Substitutions in a minibinder against a Nocardia NTF2 family protein

The surface this binder covers is a mixture of helix, strand and loop on a nuclear transport factor 2 (NTF2) family protein from Nocardia. The binder is a helical chain of 76 residues. Nothing here has been made or tested in a laboratory, so every structure and binding effect is a prediction.

Target sequence: MEVKTTVYELSQYTGIRRAAMVSGVSLRTMCSVAEQRERAEMDSELDEKATRFLRNLEILDFDSMRAMCTDTAVVWHNDGTGDQPIAEKLSRLESLSGQVLSLEYEIVRQFCRPPEVLQQNILRLRLEGGTASEIHSATYFRFDGSLIDRMEEYTYTVPSTGRRSGADSGPGESRP

Starting binder sequence: MMSAKDVLKEILRIMLKEGGEVVANPEFRELAAKRIKEVEDEEEAKELAEKLLAIFFHMANFGTQKVKEVLKELEQ

The predicted pose of the binder on its target:
């Protein structure tokens, strides 16, 4: 066995060490860079997963949404009712999905600090009968590894002034 | 025959008492549909059905605040 081949095989196993020695960069410095890259990749991964959860709701893909959550995942709403299983929320949404004409999220901004993501969003919803509504919320996600383990929904009603159609009185603040 | 307002109040009170899971309950949905059919004015019944659907979705996705707000307005 050639000595060069053996060193090469070990460097394949621990490839960072070899590159660091050639460039004059210490192993400790290379380990710090790898840790920073892993954090940046996790930030991007969790940002993408939070966005994808909402995109799956836009297409009413509840199976994909369930697969993005842990078995014990819960959601909390700013309505004083405490935690509930996300699976139950998704089942309720699925039961109403046949009456959805369009469901679109605008993501206004999103911040990630693993394992947490905070997203400000606007849901634009159109239901059978022509009811249209716009719901503003902040949505909090906490991940356990790559899966959603907790969500918190902080919604507020935007006053609906000037609306003329009876069908356009969505769940917002508008009055009939 | 009942008014759309009375039916709406009845349904919203059930939703607050039973909680969010009620909107997925087939028996509750059948009750709501039956009550809507009991509204004398056909156009009011249609408007009620559309409004309830929006409230059901809001409750499923965002919790009970809309139900509480509408019921408070109706009881004033």
């Amino acid at each position: 066995m050639e000595v060069k081949t053996t060193v090469y095989e070990l460097s394949q196993y621990t490839g960072i060490r070899r590159a660091a020695m050639v460039s004059g960069v210490s192993l400790r410095t290379m380990c710090s860079v790898a840790e920073q890259r892993e954090r940046a990749e996790m930030d991007s991964e969790l940002d993408e997963k939070a966005t994808r959860f909402l995109r799956n709701l836009e297409i009413l893909d509840f199976d994909s949404m369930r697969a993005m959550c842990t078995d014990t995942a819960v959601v909390w709403h700013n309505d004083g009712t405490g935690d509930q299983p996300i699976a139950e929320k998704l089942s309720r949404l699925e039961s109403l999905s046949g009456q959805v004409l369009s469901l679109e999220y605008e993501i206004v901004r999103q911040f990630c600090r693993p394992p947490e993501v905070l997203q400000q969003n606007i849901l634009r919803l159109r239901l059978e009968g022509g009811t249209a509504s716009e719901i503003h919320s902040a949505t909090y996600f906490r991940f356990d590894g790559s899966l959603i383990d907790r969500m918190e929904e902080y919604t507020y009603t935007v006053p609906s002034t000037g609306r003329r159609s009876g069908a356009d009185s969505g769940p917002g603040e508008s009055r009939p | 025959m009942m008014s759309a307002k009375d039916v709406l109040k009845e349904i919203l009170r059930i939703m607050l008492k039973e909680g969010g899971e009620v909107v997925a309950n087939p028996e509750f949905r059948e009750l709501a549909a039956k009550r809507i059919k009991e509204v004398e004015d056909e156009e009011e019944a249609k408007e009620l059905a559309e409004k309830l659907l929006a409230i059901f979705f809001h409750m499923a996705n965002f919790g009970t605040q809309k139900v509480k707000e509408v019921l408070k307005e109706l009881e004033q």

The target presents a helical stretch that includes Glu88, Arg92, Leu93, Ser95 and Leu96, strands bearing Leu103, Leu123, Leu125, Ile135 and Thr155, and loops bearing Asp79, Gln99 and Val100. Every substitution is in the binder, and each design is compared with the baseline, meaning the best design up to that point.

Design 1. Does changing phenylalanine 62 to isoleucine, lysine 68 to glutamate and glutamate 73 to phenylalanine help or hurt? Prediction: It hurts badly, leaving no reliable bound arrangement. In the baseline, binder Phe62 rests against target Leu123, Ile135 and Thr155, and binder Lys68 hydrogen-bonds to the backbone of target Asp79. Isoleucine may fill that space poorly, and glutamate would bring a negative charge near the aspartate. Binder position 73 has no consistent contact to lose, but the three effects cannot be separated.

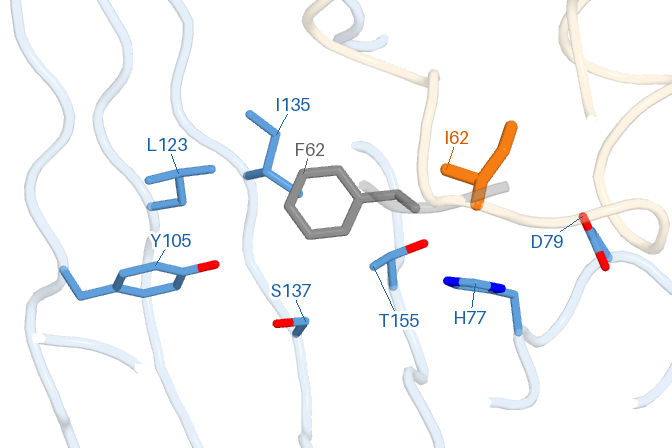
Phenylalanine 62 to isoleucine, overlaid on the baseline pose near target Leu123, Ile135 and Thr155, with the old side chain gray, the new one orange and target residues blue. Throughout, dashed lines are the polar contacts of just the one model drawn; only those that persist from model to model count as bonds in the text.

Design 2. Does a variant with glutamate 21 to aspartate, arginine 29 to histidine and glycine 63 to isoleucine outperform the baseline? Prediction: No, it underperforms by a wide margin and cannot be placed on the target with confidence. Histidine may be too short to preserve the hydrogen bond from binder Arg29 to the backbone of target Ser95. Isoleucine could crowd the binder loop where Gly63 skims target His77 and Asp79. Binder Glu21 only grazes target Arg92, though its share of the loss is unknown.

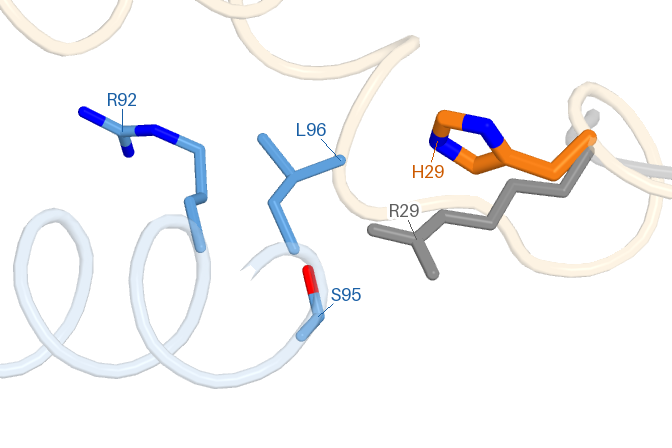
Arginine 29 to histidine, overlaid on the baseline pose beside target Arg92, Ser95 and Leu96.

Design 3. Gain, loss or no change from glutamine 65 to lysine? Prediction: Loss. Binder Gln65 lies against target Asp79. Lysine keeps that contact, touches target Asn78 and hydrogen-bonds to the backbone of target Thr155. A positive charge near an aspartate looks favorable, so these contacts do not explain the result.

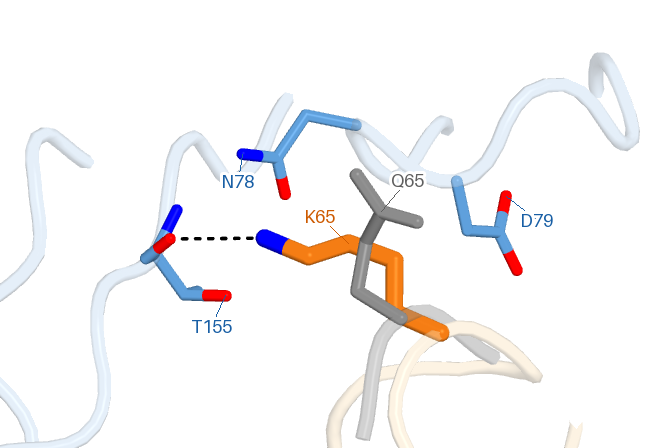
Glutamine 65 to lysine, with target Asn78, Asp79 and Thr155.

Design 4. What do alanine 24 to leucine, phenylalanine 57 to tyrosine and lysine 66 to phenylalanine do to the strength of the complex? Prediction: They weaken it greatly. Binder Phe57 sits among target Leu93, Val100, Leu103, Leu125 and Leu127. Tyrosine loses Leu103, picks up Leu96 and brings a hydroxyl into this oily pocket, which is plausibly costly. Binder Leu24 meets target Arg92 as alanine does, while binder Phe66 makes new contacts with target Thr157 and Pro171. Binder Glu21 also ends up near the like-charged target Glu88, so no single cause stands out.

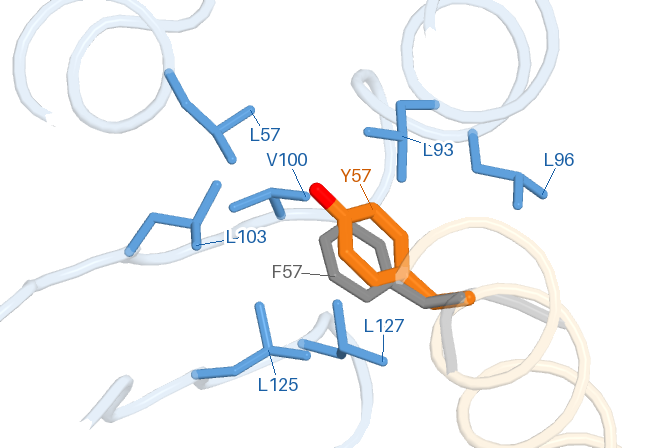
Phenylalanine 57 to tyrosine, among target Leu93, Leu96, Val100, Leu103, Leu125 and Leu127.

Design 5. Does the binder hold the target better with phenylalanine 56 to methionine? Prediction: No, about the same. Both side chains lean on target Leu96, which suggests that a flexible hydrophobic group serves here as well as an aromatic ring. The starting binder remains the baseline.

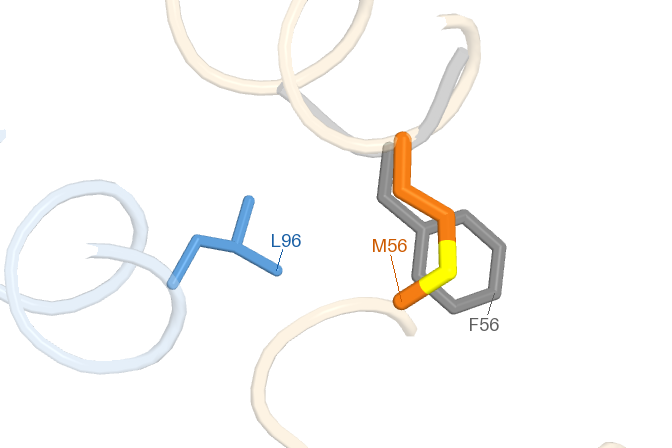
Phenylalanine 56 to methionine, beside target Leu96.

Design 6. Does changing glutamate 50 to methionine, phenylalanine 57 to tryptophan and alanine 60 to methionine help or hurt? Prediction: It hurts severely, and no dependable complex emerges. In the baseline, binder Glu50 touches target Gly129, Phe57 occupies the leucine-rich pocket, and Ala60 fits against target Arg92 and Leu93. Enlarging two neighboring side chains on the same helix face may overfill the site, although neither is tried alone.

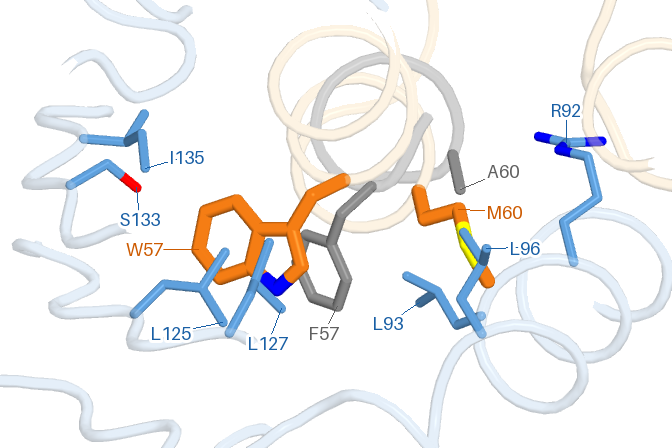
Phenylalanine 57 to tryptophan and alanine 60 to methionine, overlaid on the baseline pose near target Arg92, Leu93, Leu125 and Leu127.

Design 7. Does the phenylalanine 56 to glycine variant outperform the baseline? Prediction: No, it falls far short, with no trustworthy binding position. Glycine has no side chain to cover target Leu96, and it also tends to loosen helices. Since methionine is tolerated, the position seems to need hydrophobic bulk, helix support or both.

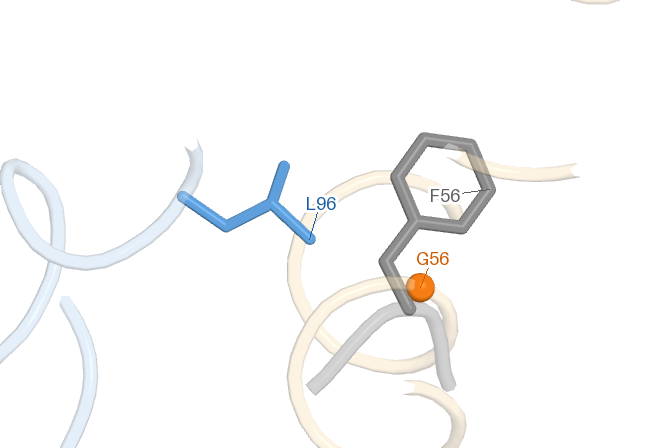
Phenylalanine 56 to glycine, beside target Leu96.

Design 8. Gain, loss or no change from glutamate 21 to arginine, lysine 51 to asparagine and phenylalanine 62 to alanine? Prediction: A large loss, with the binder's placement left uncertain. Alanine at binder position 62 would leave target Leu123, Ile135 and Thr155 largely uncovered. Arginine at 21 could repel target Arg92, which the original glutamate brushes, while binder Lys51 has no lasting contact. Both designs that shrink Phe62 fare poorly, but both carry other substitutions.

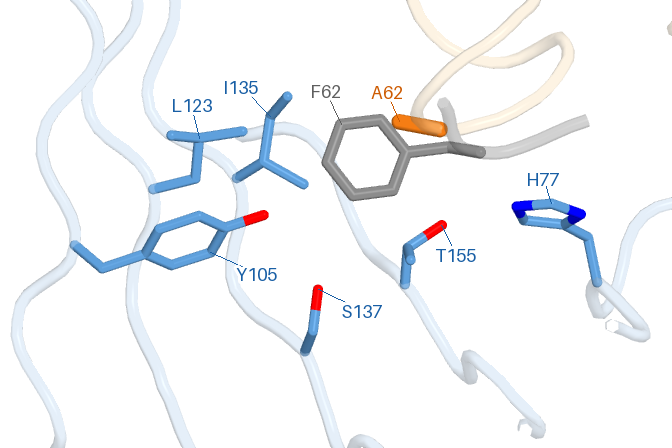
Phenylalanine 62 to alanine, with target Leu123, Ile135 and Thr155.

Design 9. What do lysine 51 to tyrosine, glycine 63 to alanine and lysine 68 to arginine do to the strength of the complex? Prediction: They weaken it sharply, and no clear docking arrangement remains. Binder Lys51 has no regular partner, and arginine could in principle keep the bond from binder Lys68 to the backbone of target Asp79. Binder Gly63, close to target His77 and Asp79, may allow a turn that even alanine strains. That would fit design 2, but it remains an inference.

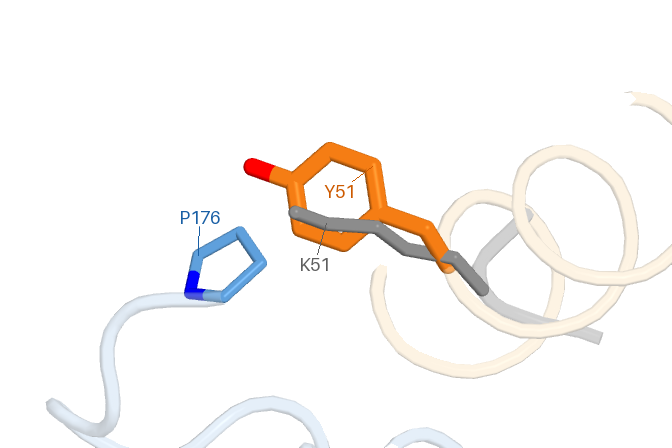
Lysine 51 to tyrosine, overlaid on the baseline pose near target Pro176.

Design 10. Does the binder hold the target better with glutamate 42 to proline? Prediction: Yes, better. Neither residue makes steady contact with the target, and the one new feature, binder Glu21 approaching target Glu88, looks unfavorable. The contacts therefore offer no explanation, though proline might steady the start of the binder's fourth helix. This design becomes the baseline.

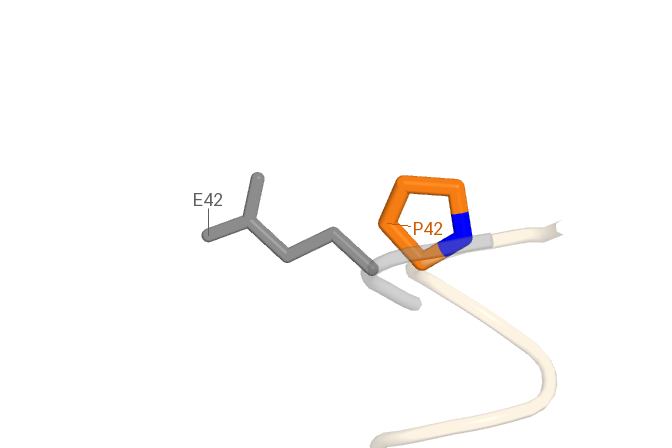
Glutamate 42 to proline, with no target residue close enough to draw.

Design 11. Does changing glutamate 21 to asparagine, glutamate 44 to aspartate and glutamine 65 to lysine help or hurt? Prediction: It helps. Binder Asn21 replaces the like-charge encounter with hydrogen bonds to target Glu88 and Arg92, and also packs against that arginine. Binder Lys65 stays against target Asn78 and Asp79, trading a backbone hydrogen bond with Asn78 for one with target Thr155. Binder position 44 remains out of steady contact. Elsewhere, binder Ala60 gains a backbone hydrogen bond with target Arg92, while binder Arg29 loses its bond to target Ser95. Lys65 alone is a loss in design 3, so Asn21 is the likelier contributor, though it is not isolated. All three substitutions join the baseline.

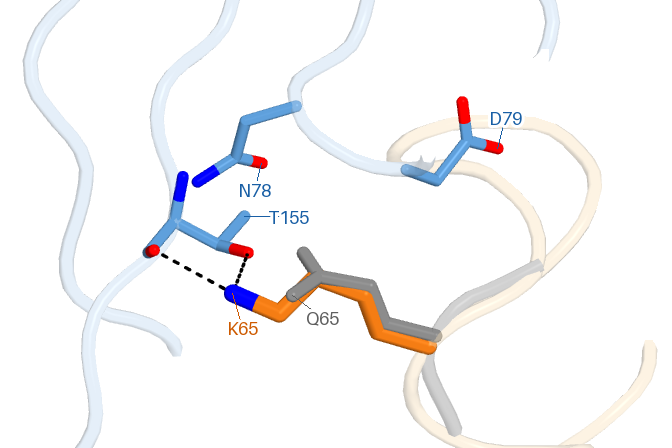
Glutamine 65 to lysine in design 11, with target Asn78, Asp79 and Thr155.

Design 12. Does the alanine 24 to leucine variant outperform the baseline? Prediction: No, it underperforms. Leucine extends the contact from target Arg92 to Ser91, and binder Phe57 now reaches target Leu96. However, binder Asn21 stops packing against Arg92, and binder Arg29 loses a hydrogen bond to target Gln99. The branched side chain may push its neighbors out of position.

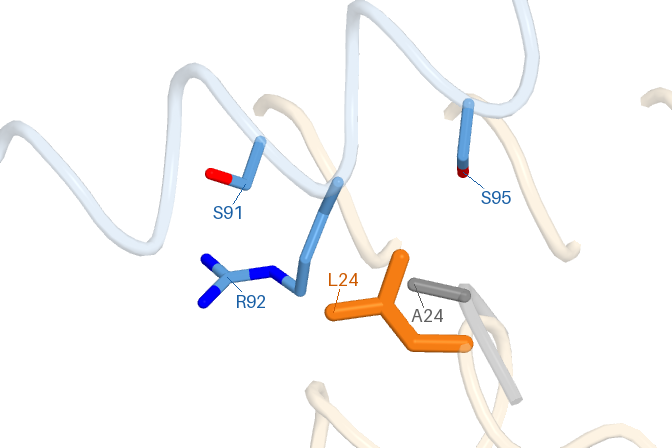
Alanine 24 to leucine, with target Ser91, Arg92 and Ser95.

Design 13. Gain, loss or no change from glycine 20 to proline and alanine 24 to methionine? Prediction: Gain. Binder Pro20 settles against target Arg92, which glycine hardly reaches. Binder Met24 stretches across target Ser91, Arg92 and Ser95, and binder Arg29 recovers its bond to the Ser95 backbone. Unbranched methionine may follow this helix surface more easily than leucine, but the gain could also come from proline. Both are carried into the baseline.

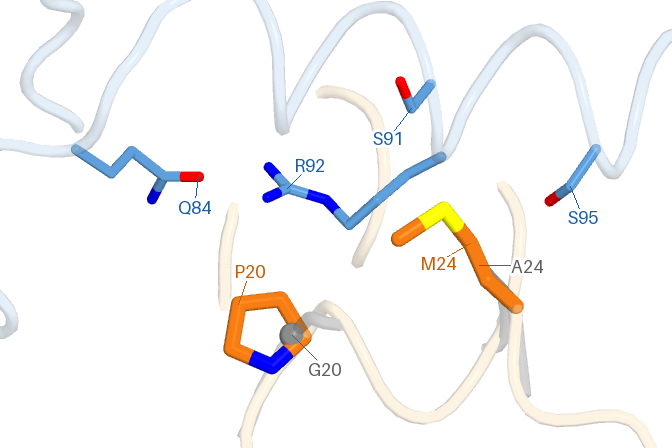
Alanine 24 to methionine and glycine 20 to proline, with target Gln84, Ser91, Arg92 and Ser95.

Design 14. What do alanine 54 to lysine and alanine 60 to glutamate do to the strength of the complex? Prediction: They weaken it drastically, leaving no convincing bound pose. Binder Ala54 lightly touches target Leu127 and Thr131, while binder Ala60 nestles against target Arg92 and Leu93 and hydrogen-bonds to Arg92 through its backbone. Glutamate might seem a natural partner for arginine, but long, charged side chains probably lack room at one or both positions.

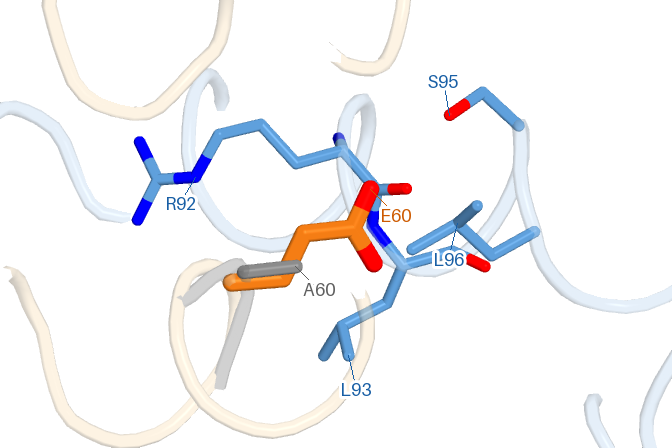
Alanine 60 to glutamate, overlaid on the baseline pose near target Arg92, Leu93, Ser95 and Leu96.

Design 15. Does the binder hold the target better with leucine 53 to lysine? Prediction: No, much worse. Binder Leu53 lies against target Gln99 and Leu127, whereas lysine keeps only Gln99. Binder Lys65 also loses a hydrogen bond to target Thr155. New contacts from binder Val23 to target Leu96 and binder Ala54 to target Thr131 evidently do not compensate. A charge at the rim of the hydrophobic pocket is the probable cost.

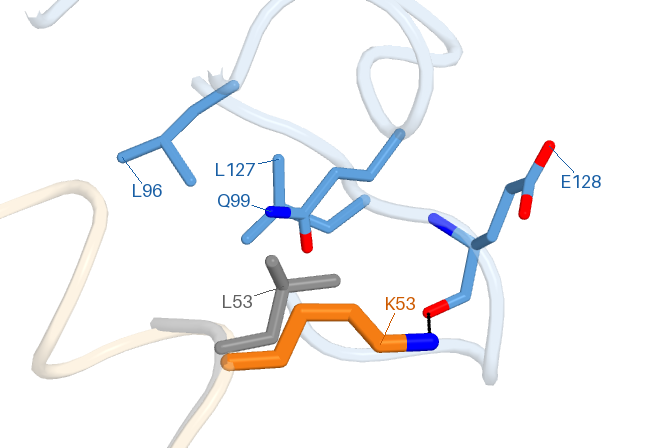
Leucine 53 to lysine, with target Leu96, Gln99, Leu127 and Glu128.

The best overall is design 13, which has a confidently modelled interface and is predicted to bind far better than the starting binder. It carries Pro20, Asn21, Met24, Pro42, Asp44 and Lys65.

Final binder sequence: MMSAKDVLKEILRIMLKEGPNVVMNPEFRELAAKRIKEVEDPEDAKELAEKLLAIFFHMANFGTKKVKEVLKELEQ

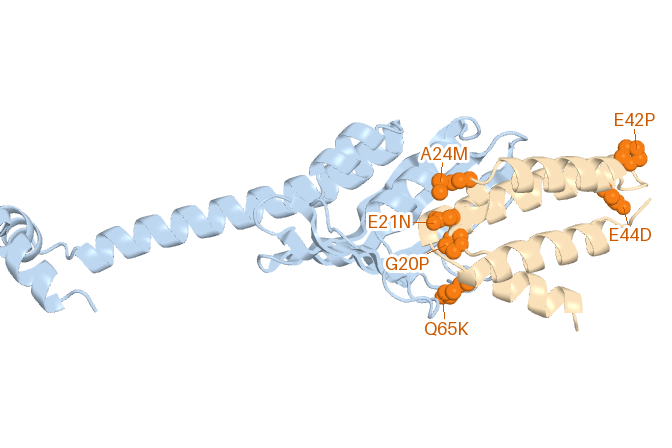
The final complex, with the target pale blue, the binder pale orange and side chains that differ from the start as orange spheres.

For this target, the predictions favor a hydrophobic center on the binder's fourth helix: leucine at 53 against target Leu127, phenylalanine or methionine at 56 against target Leu96, and phenylalanines at 57 and 62 in the leucine-rich site. Small residues at binder positions 54, 60 and 63 appear safest, although that evidence comes from combined substitutions. Along the target helix around Arg92, the favored binder combination is proline at 20, a neutral hydrogen-bonding asparagine at 21, methionine at 24 and arginine at 29. The best design also retains binder Asn61, bonded to target His77, Lys89 and Tyr105, and binder Thr64 and Lys68, bonded to target Asp79. Away from the interface, proline is favored at binder position 42.

The predictions argue against lysine at binder position 53, glycine at 56 and leucine at 24, and more tentatively against enlarging Phe57 or shrinking Phe62. Added contacts alone are a poor guide, since several designs that gain them are still predicted to bind less well.